# Editing a nanobody against an ASCH domain protein

The target is an ASCH domain-containing protein from Bacillales, and the sequence used here may be just one domain of it.

Target sequence: MIHKMGLFEIPFNSIKLGRKIVEVRLYDEKRRKLNIGDKIEFVQIPDKNDAVTVKVTGLRNYNTFKEMYEDISPSDLDTVGESVEEMVENTYKIYTPEKEKEWGTLAISVKLEA

Starting nanobody: QVQLVESGGGMVQPGGSLRLSCAASGFAIEDYIMSWVRRAPGKGPEWVSVIYISNGGKSYADSVEGRFTISRDNAKNTLYLQMNSLKPEDTALYYCARDDIDDESLEDYWGQGTQVTVSS

Co-folded model of the target and the binder:
Amino acid sequence: MIHKMGLFEIPFNSIKLGRKIVEVRLYDEKRRKLNIGDKIEFVQIPDKNDAVTVKVTGLRNYNTFKEMYEDISPSDLDTVGESVEEMVENTYKIYTPEKEKEWGTLAISVKLEA
Amino acid sequence: QVQLVESGGGMVQPGGSLRLSCAASGFAIEDYIMSWVRRAPGKGPEWVSVIYISNGGKSYADSVEGRFTISRDNAKNTLYLQMNSLKPEDTALYYCARDDIDDESLEDYWGQGTQVTVSS
């Protein structure tokens, strides 16, 4: 199954270059449909000029982004040099704490398609 | 129903300024990541600027950094782009966009665009 998701330029390029191997989302209804072995087409937003396809190699859910970032290596997220607090603060630029509480969080391990 | 309407474009000489507006309806702009995107003649869309939710800050394309400022007025539900020190290369049709990284929908929430023309 192929899923479609957006990424802004910086994380998009990081995935495309193979630096970022874990993508972070809310564990919402659409993310609950992901299975290991599925494919994701990431589309660069807002201009939608580029896309990259990856394979889902792992799925891990957490109650909060803080718990996730305490568990997952910053190198896998391409956030080396950021503290857990900084990563959480940056995530809250995209997702509210209310939605985090409502849905929980999902770490999606990915591998570029050759 | 989600609607975005851009305005404030026009003709201006190099070095001039314009302020673009994007009136939103059907949603509260403070709850979404919002962007400006432009399409120059004969080119595809180019990201210009983004404003994140809450105190998340702003980002700009290298070509406009220091000259353009994105902002919003939550009471008026309106997104703005202040464009200073305009160059001929800034000539384009400018769109505002509501960004949603979690929705695979092809329903792009872009307005009709507003034309900016910079020429002497």
């Amino acid at each position: 199954m192929i899923h479609k998701m957006g990424l802004f330029e910086i994380p998009f390029n990081s995935i495309k270059l193979g630096r970022k191997i874990v993508e972070v989302r809310l564990y919402d209804e659409k993310r609950r449909k992901l299975n290991i072995g599925d494919k994701i087409e990431f589309v660069q937003i807002p201009d939608k000029n580029d896309a990259v396809t990856v394979k889902v190699t792992g799925l891990r859910n957490y109650n909060t982004f803080k718990e996730m970032y305490e568990d997952i290596s910053p190198s896998d997220l391409d956030t080396v040099g950021e503290s857990v607090e900084e990563m959480v603060e940056n995530t809250y630029k995209i997702y509210t704490p209310e939605k985090e509480k409502e849905w929980g969080t999902l770490a999606i391990s990915v591998k570029l398609e050759a | 129903q989600v609607q975005l309407v851009e305005s404030g474009g026009g003709m201006v000489q190099p070095g001039g300024s314009l302020r673009l507006s994007c009136a939103a309806s059907g949603f509260a702009i403070e709850d979404y990541i919002m962007s400006w995107v432009r399409r120059a003649p004969g080119k595809g869309p180019e990201w210009v600027s983004v404003i994140y939710i809450s105190n998340g800050g702003k980002s700009y394309a290298d070509s406009v950094e220091g000259r353009f400022t994105i902002s919003r007025d939550n009471a008026k539900n309106t997104l703005y782009l202040q464009m200073n020190s305009l160059k001929p290369e800034d000539t384009a049709l400018y769109y505002c966009a509501r960004d949603d990284i979690d929705d695979e929908s092809l329903e792009d929430y872009w307005g009709q665009g507003t034309q900016v023309t910079v020429s002497s």

The site combines the target's hydrophobic Phe8, Ile45, Pro46 and Ile94 with its positively charged Arg25, Lys30, Arg31 and Lys48. The nanobody meets it with its three binding loops, CDR1 to CDR3, and part of its framework. Every structure and binding effect here comes from a computer model's assessment of the interface, and none is measured. Each step edits the working design, the best one so far.

## Step 1: Glutamate 104 to glutamine

Removing this CDR3 charge leaves predicted binding about the same. Glu104 only grazes the target, whereas Gln104 forms a backbone hydrogen bond with the target's Lys4 and rests against its Met5, Gly6 and Val43. Meanwhile, the binder's Asp102 loses its salt bridge to the target's Arg31, which may cancel the gain. The edit is not kept.

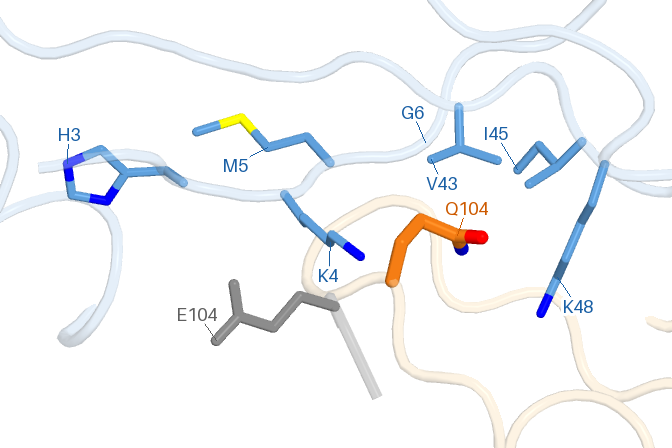
Glutamate 104 to glutamine, with the old side chain gray, the new one orange, and target residues including Lys4, Met5 and Val43 blue. Throughout, dashed lines are the polar contacts of just the one model drawn; some don't hold up in repeat predictions, and the text doesn't count them.

## Step 2: Glycine 57 to serine

Serine at this CDR2 position is predicted to be tolerated, with no real benefit. It reaches the target's Lys93, where glycine has no lasting contact, but the binder's Ile53 stops packing against the target's Lys93 and Ile94. The edit appears to trade contacts, and glycine stays.

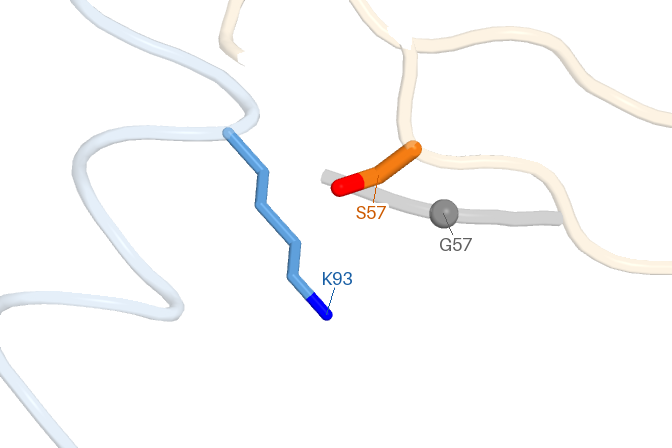
Glycine 57 to serine, beside the target's Lys93.

## Step 3: Valine 50 to threonine and aspartate 102 to tyrosine

These edits, in CDR2 and CDR3, are predicted to destabilize the complex severely and are dropped. Val50 only brushes the target's Phe8, but Asp102 forms salt bridges with its Arg25 and Arg31 and a hydrogen bond with its Tyr95. The variant cannot be placed reliably. A bulky, neutral ring plausibly suits those arginines poorly, though the threonine may also contribute.

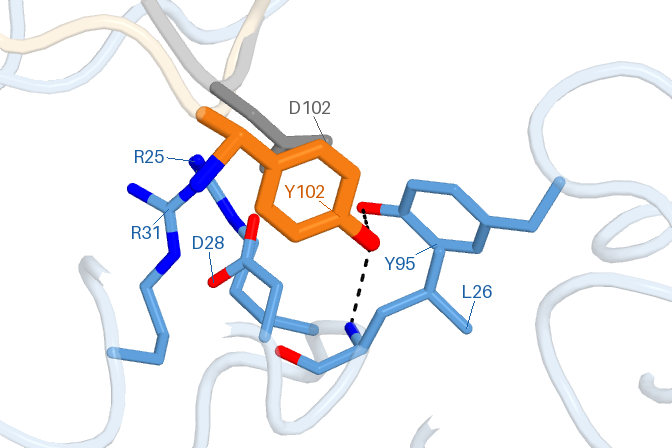
Aspartate 102 to tyrosine, near the target's Arg25, Arg31 and Tyr95.

## Step 4: Alanine 28 to threonine

With threonine in this CDR1 position, the modelled interaction is essentially unchanged. Neither side chain touches the target consistently, which probably explains the indifference. The working design keeps alanine.

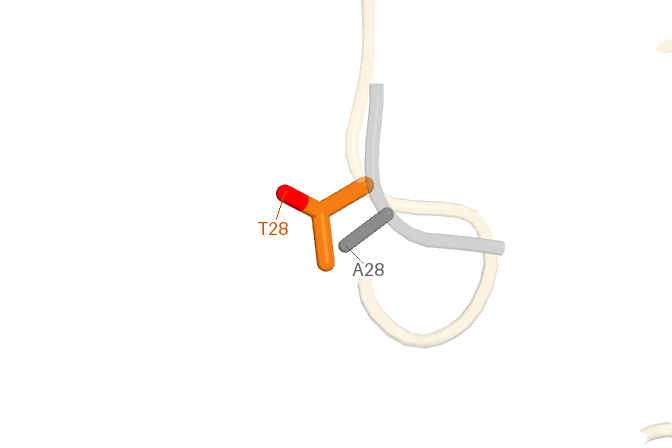
Alanine 28 to threonine, with no target residue close enough to draw.

## Step 5: Isoleucine 33 to leucine and isoleucine 101 to asparagine

This variant is predicted to bind far worse and is discarded. In CDR1, Ile33 lies against the target's Phe8 and Ile94. In CDR3, Ile101 touches the target's Phe8 and Ile45 while its backbone hydrogen-bonds to Gly6 and Arg25 there. No dependable structure emerges for the variant, so the cause could be the new shape at 33, the new polarity at 101, or both.

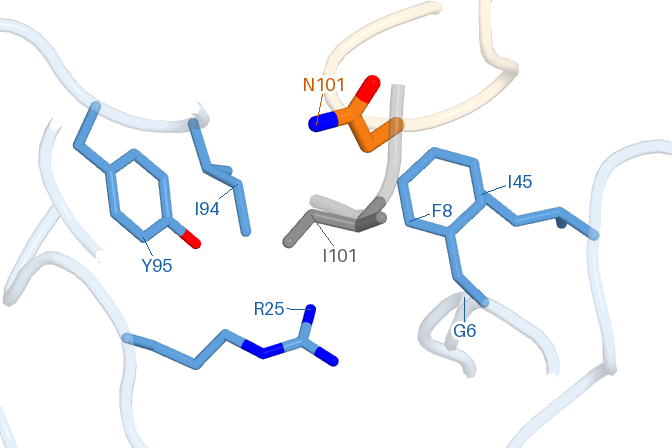
Isoleucine 101 to asparagine, overlaid on the working design's pose near the target's Gly6, Phe8 and Arg25.

## Step 6: Isoleucine 53 to valine

Shortening this CDR2 side chain makes little difference in silico. Valine preserves the backbone hydrogen bond to the target's Lys93 and the packing against its Lys93 and Ile94, while exchanging its Tyr95 for Thr96. A smaller aliphatic group seems sufficient, but the edit is not adopted.

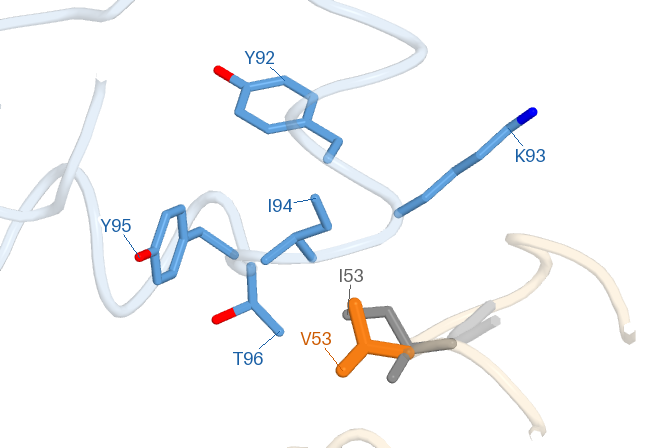
Isoleucine 53 to valine, alongside target residues Tyr92 to Thr96.

## Step 7: Isoleucine 33 to glutamate and serine 105 to aspartate

Adding these acids is predicted to be highly damaging, and neither is retained. Ser105 in CDR3 has no regular partner, while Ile33 covers the target's Phe8 and Ile94. Burying a charge against those hydrophobic residues would likely be costly, but the variant's placement is uncertain and neither edit is tested alone.

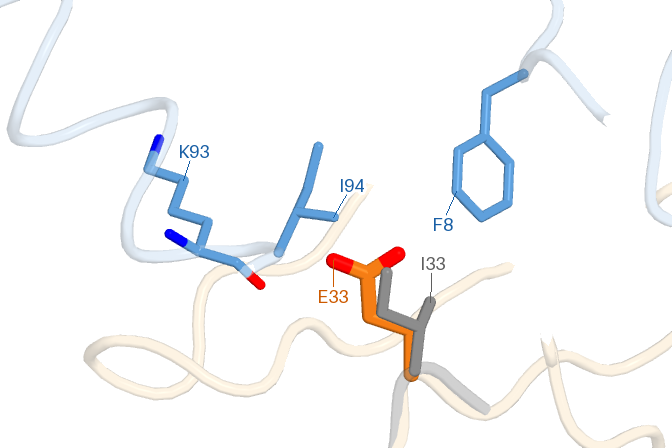
Isoleucine 33 to glutamate, overlaid on the working design's pose near the target's Phe8, Lys93 and Ile94.

## Step 8: Aspartate 102 to serine

With serine here, the nanobody is predicted to bind worse, so aspartate stays. The new contacts cannot be read reliably, but a neutral serine cannot replace the salt bridges to the target's Arg25 and Arg31. This lone edit suggests that the negative charge matters.

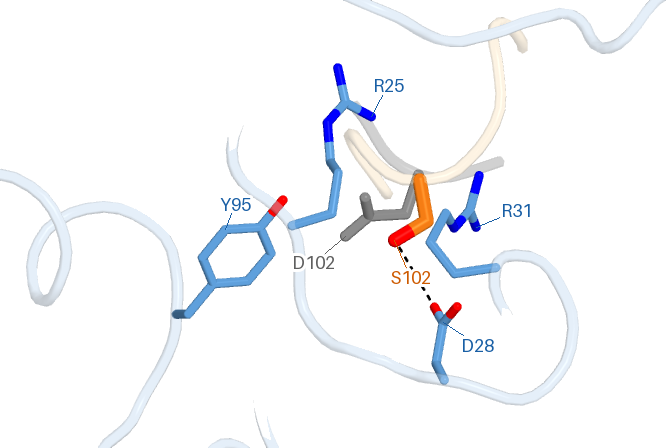
Aspartate 102 to serine, among the target's Arg25, Asp28, Arg31 and Tyr95.

## Step 9: Isoleucine 53 to leucine

The modelled interaction holds steady with leucine. It makes the same backbone hydrogen bond to the target's Lys93 and touches the same stretch, Lys93 to Tyr95. Where the side chain branches seems to matter little, and the working design is unchanged.

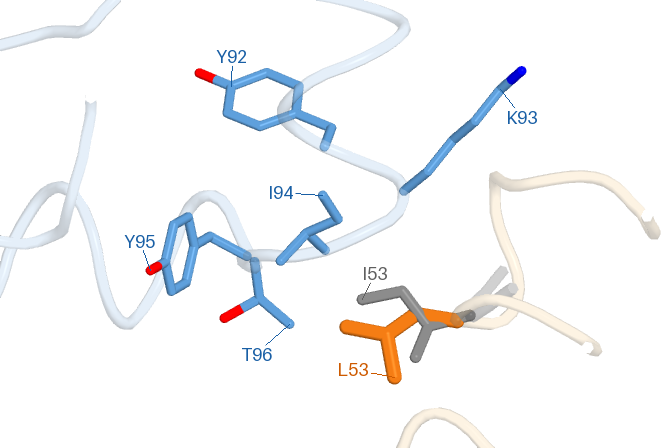
Isoleucine 53 to leucine, beside the target's Lys93, Ile94 and Tyr95.

## Step 10: Isoleucine 53 to phenylalanine

Phenylalanine underperforms in silico and is set aside. Isoleucine sits against the target's Lys93 to Tyr95, but the variant settles into no clear arrangement. Since valine and leucine are tolerated, the ring may be too large or rigid for this spot.

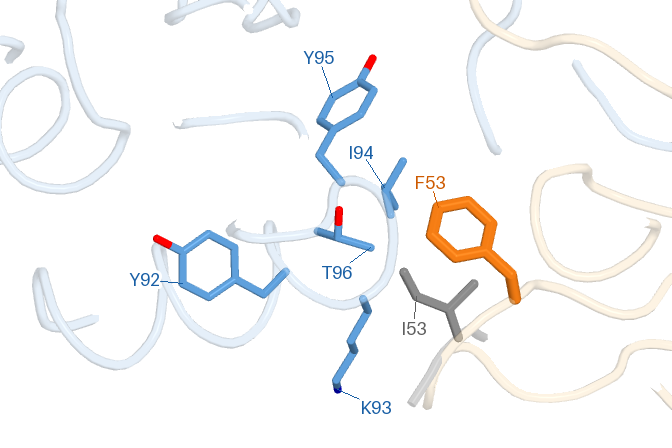
Isoleucine 53 to phenylalanine, next to target residues Tyr92 to Thr96.

## Step 11: Tyrosine 52 to phenylalanine

Removing this CDR2 hydroxyl is predicted to be neutral. Tyrosine leans on the target's Lys93, and phenylalanine reaches its Phe8 and Ile94 as well. The hydroxyl looks dispensable, yet the extra contacts bring no computed gain, so tyrosine remains.

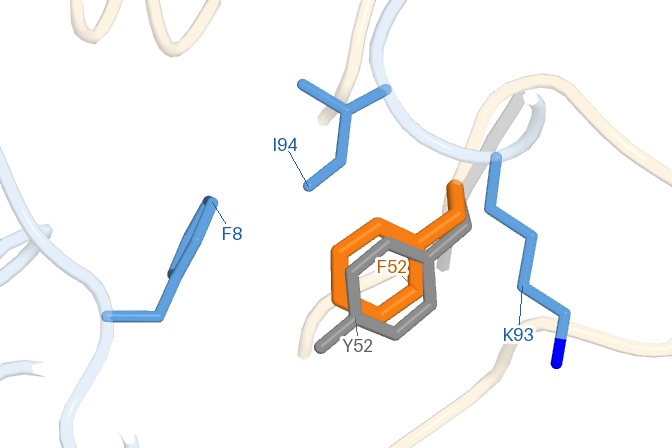
Tyrosine 52 to phenylalanine, with the target's Phe8, Lys93 and Ile94.

## Step 12: Isoleucine 53 to glutamine and aspartate 103 to tyrosine

The modelled interaction gets weaker with this pair, and both edits are dropped. Glutamine brings a polar group to a hydrophobic contact near the target's Ile94, while tyrosine removes a CDR3 salt bridge to its Lys30. Either could hurt, and there is no trustworthy structure to distinguish them.

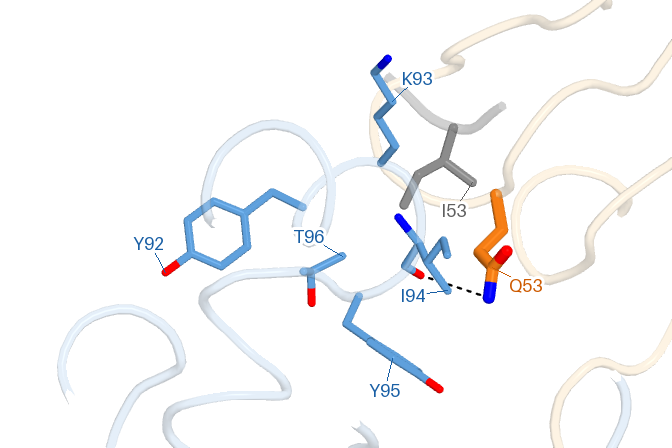
Isoleucine 53 to glutamine, near the target's Lys93, Ile94 and Tyr95.

## Step 13: Isoleucine 101 to proline

Proline in CDR3 is predicted to stabilize the complex greatly, and this variant becomes the working design. Pro101 keeps the backbone hydrogen bonds to the target's Gly6 and Arg25 and still touches its Ile45, but no longer packs against its Phe8 or Arg25.

Elsewhere, the binder's framework residue Trp47 gains hydrogen bonds to the target's Glu9 and Asp47, and the binder's Asp102 is no longer close to the like-charged Asp28 of the target. Proline restricts backbone motion, so it may hold the loop in a shape that seats the whole nanobody better.

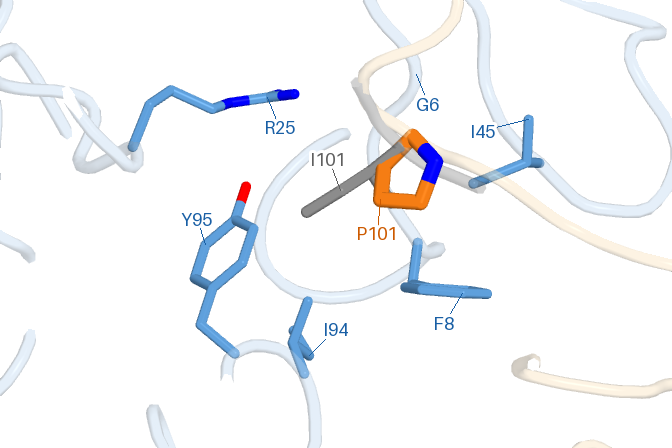
Isoleucine 101 to proline, among the target's Gly6, Phe8, Arg25 and Ile45.

## Step 14: Tyrosine 52 to phenylalanine and aspartate 102 to glutamate

Against the new working design, this pair is predicted to bind worse and is not kept. Tyr52 by now touches the target's Phe8, Lys93 and Ile94, as does Phe52. Glu102 retains the salt bridges to the target's Arg25 and Arg31 but comes close to its Asp28. Repulsion from the longer acid is a reasonable suspect, since the phenylalanine alone is neutral in step 11, albeit in an earlier design.

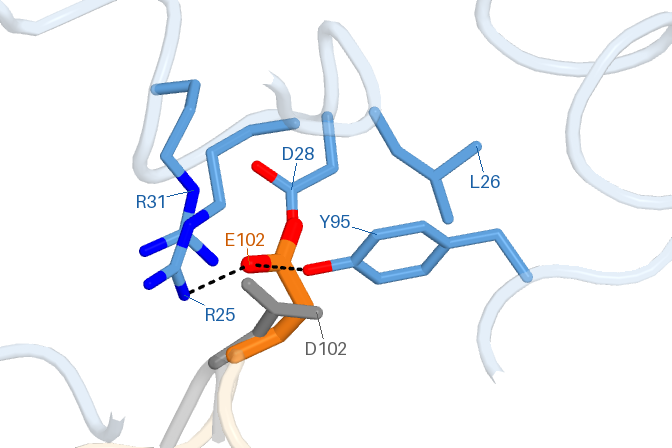
Aspartate 102 to glutamate, with the target's Arg25, Asp28, Arg31 and Tyr95.

## Step 15: Tyrosine 52 to alanine and glutamate 104 to tyrosine

This combination underperforms by a wide margin in silico and is discarded. Ala52 still touches the target's Lys93 but loses its Phe8 and Ile94. Position 104 leaves the target's Lys30 for its Lys4, Met5, Val43, Ile45 and Lys48, and the binder's Trp47 loses its hydrogen bond to the target's Glu9. The missing ring at 52 may leave a gap, or the added one may displace CDR3.

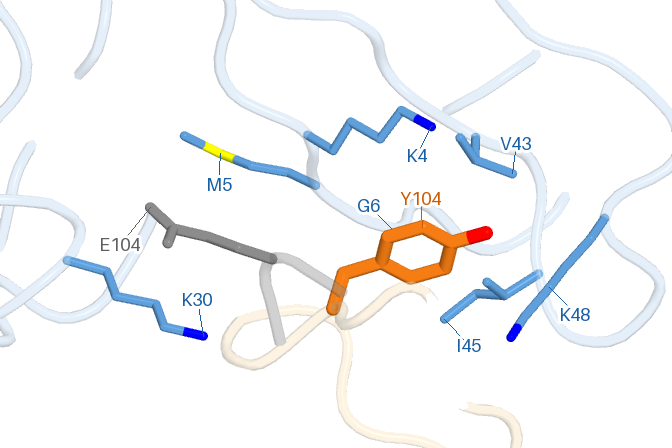
Glutamate 104 to tyrosine, near the target's Lys4, Met5, Lys30 and Val43.

## Step 16: Isoleucine 53 to leucine and aspartate 99 to isoleucine

Together these edits are predicted to be advantageous, and both enter the working design. Leu53 keeps its hold on the target's Lys93 and Ile94, though not its Tyr95. In CDR3, Asp99 lies against the target's Phe8 and Pro46, and Ile99 adds its Ile45. The gain comes even though the binder's Val37 leaves the target's Pro46 and Trp47 loses its hydrogen bond to the target's Glu9.

Replacing a charge with a hydrocarbon on this hydrophobic patch is the likelier explanation, given leucine's neutral result in step 9, but Ile99 is never tested alone.

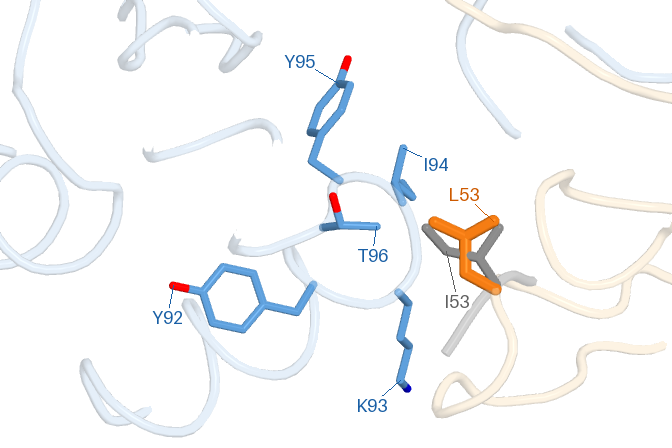
Isoleucine 53 to leucine, alongside target residues Tyr92 to Thr96.

## What this target wants from a binder

The best design overall carries Leu53, Ile99 and Pro101. It is predicted to bind far better than the starting nanobody, and its interface is modelled with confidence.

Final sequence: QVQLVESGGGMVQPGGSLRLSCAASGFAIEDYIMSWVRRAPGKGPEWVSVIYLSNGGKSYADSVEGRFTISRDNAKNTLYLQMNSLKPEDTALYYCARIDPDDESLEDYWGQGTQVTVSS

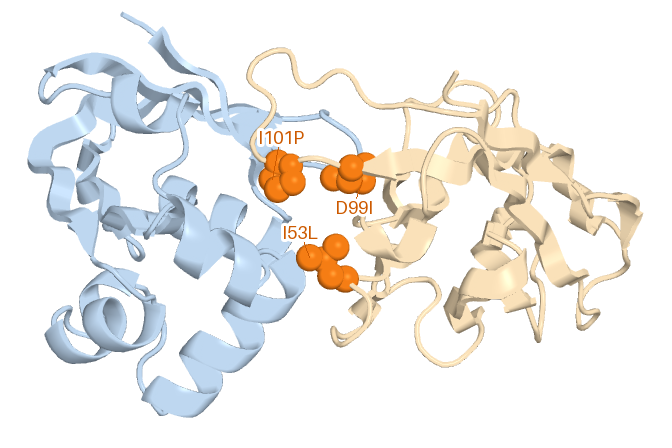
The final complex, with the target pale blue, the binder pale orange, and side chains that differ from the start as orange spheres.

The predictions favor hydrophobic cover for the target's Phe8, Ile45, Pro46 and Ile94. The binder supplies it through Ile33, an aromatic ring at 52, a modest aliphatic side chain at 53 and probably Ile99. The clearest computed gain comes from proline at 101, whose backbone bonds to the target's Gly6 and Arg25.

Around that patch, the favored design pairs acids with the target's positive charges: Asp102 with its Arg25, Asp103 with its Lys30 and Asp108 with its Lys48. Of these, the short acid at 102 has the most support.

The predictions argue against serine at 102 and phenylalanine at 53. Paired edits also suggest caution with a charge at 33, a small residue at 52, asparagine at 101 or a larger residue at 102. Extra contacts alone, as with Ser57 or Gln104, are not enough to improve predicted binding.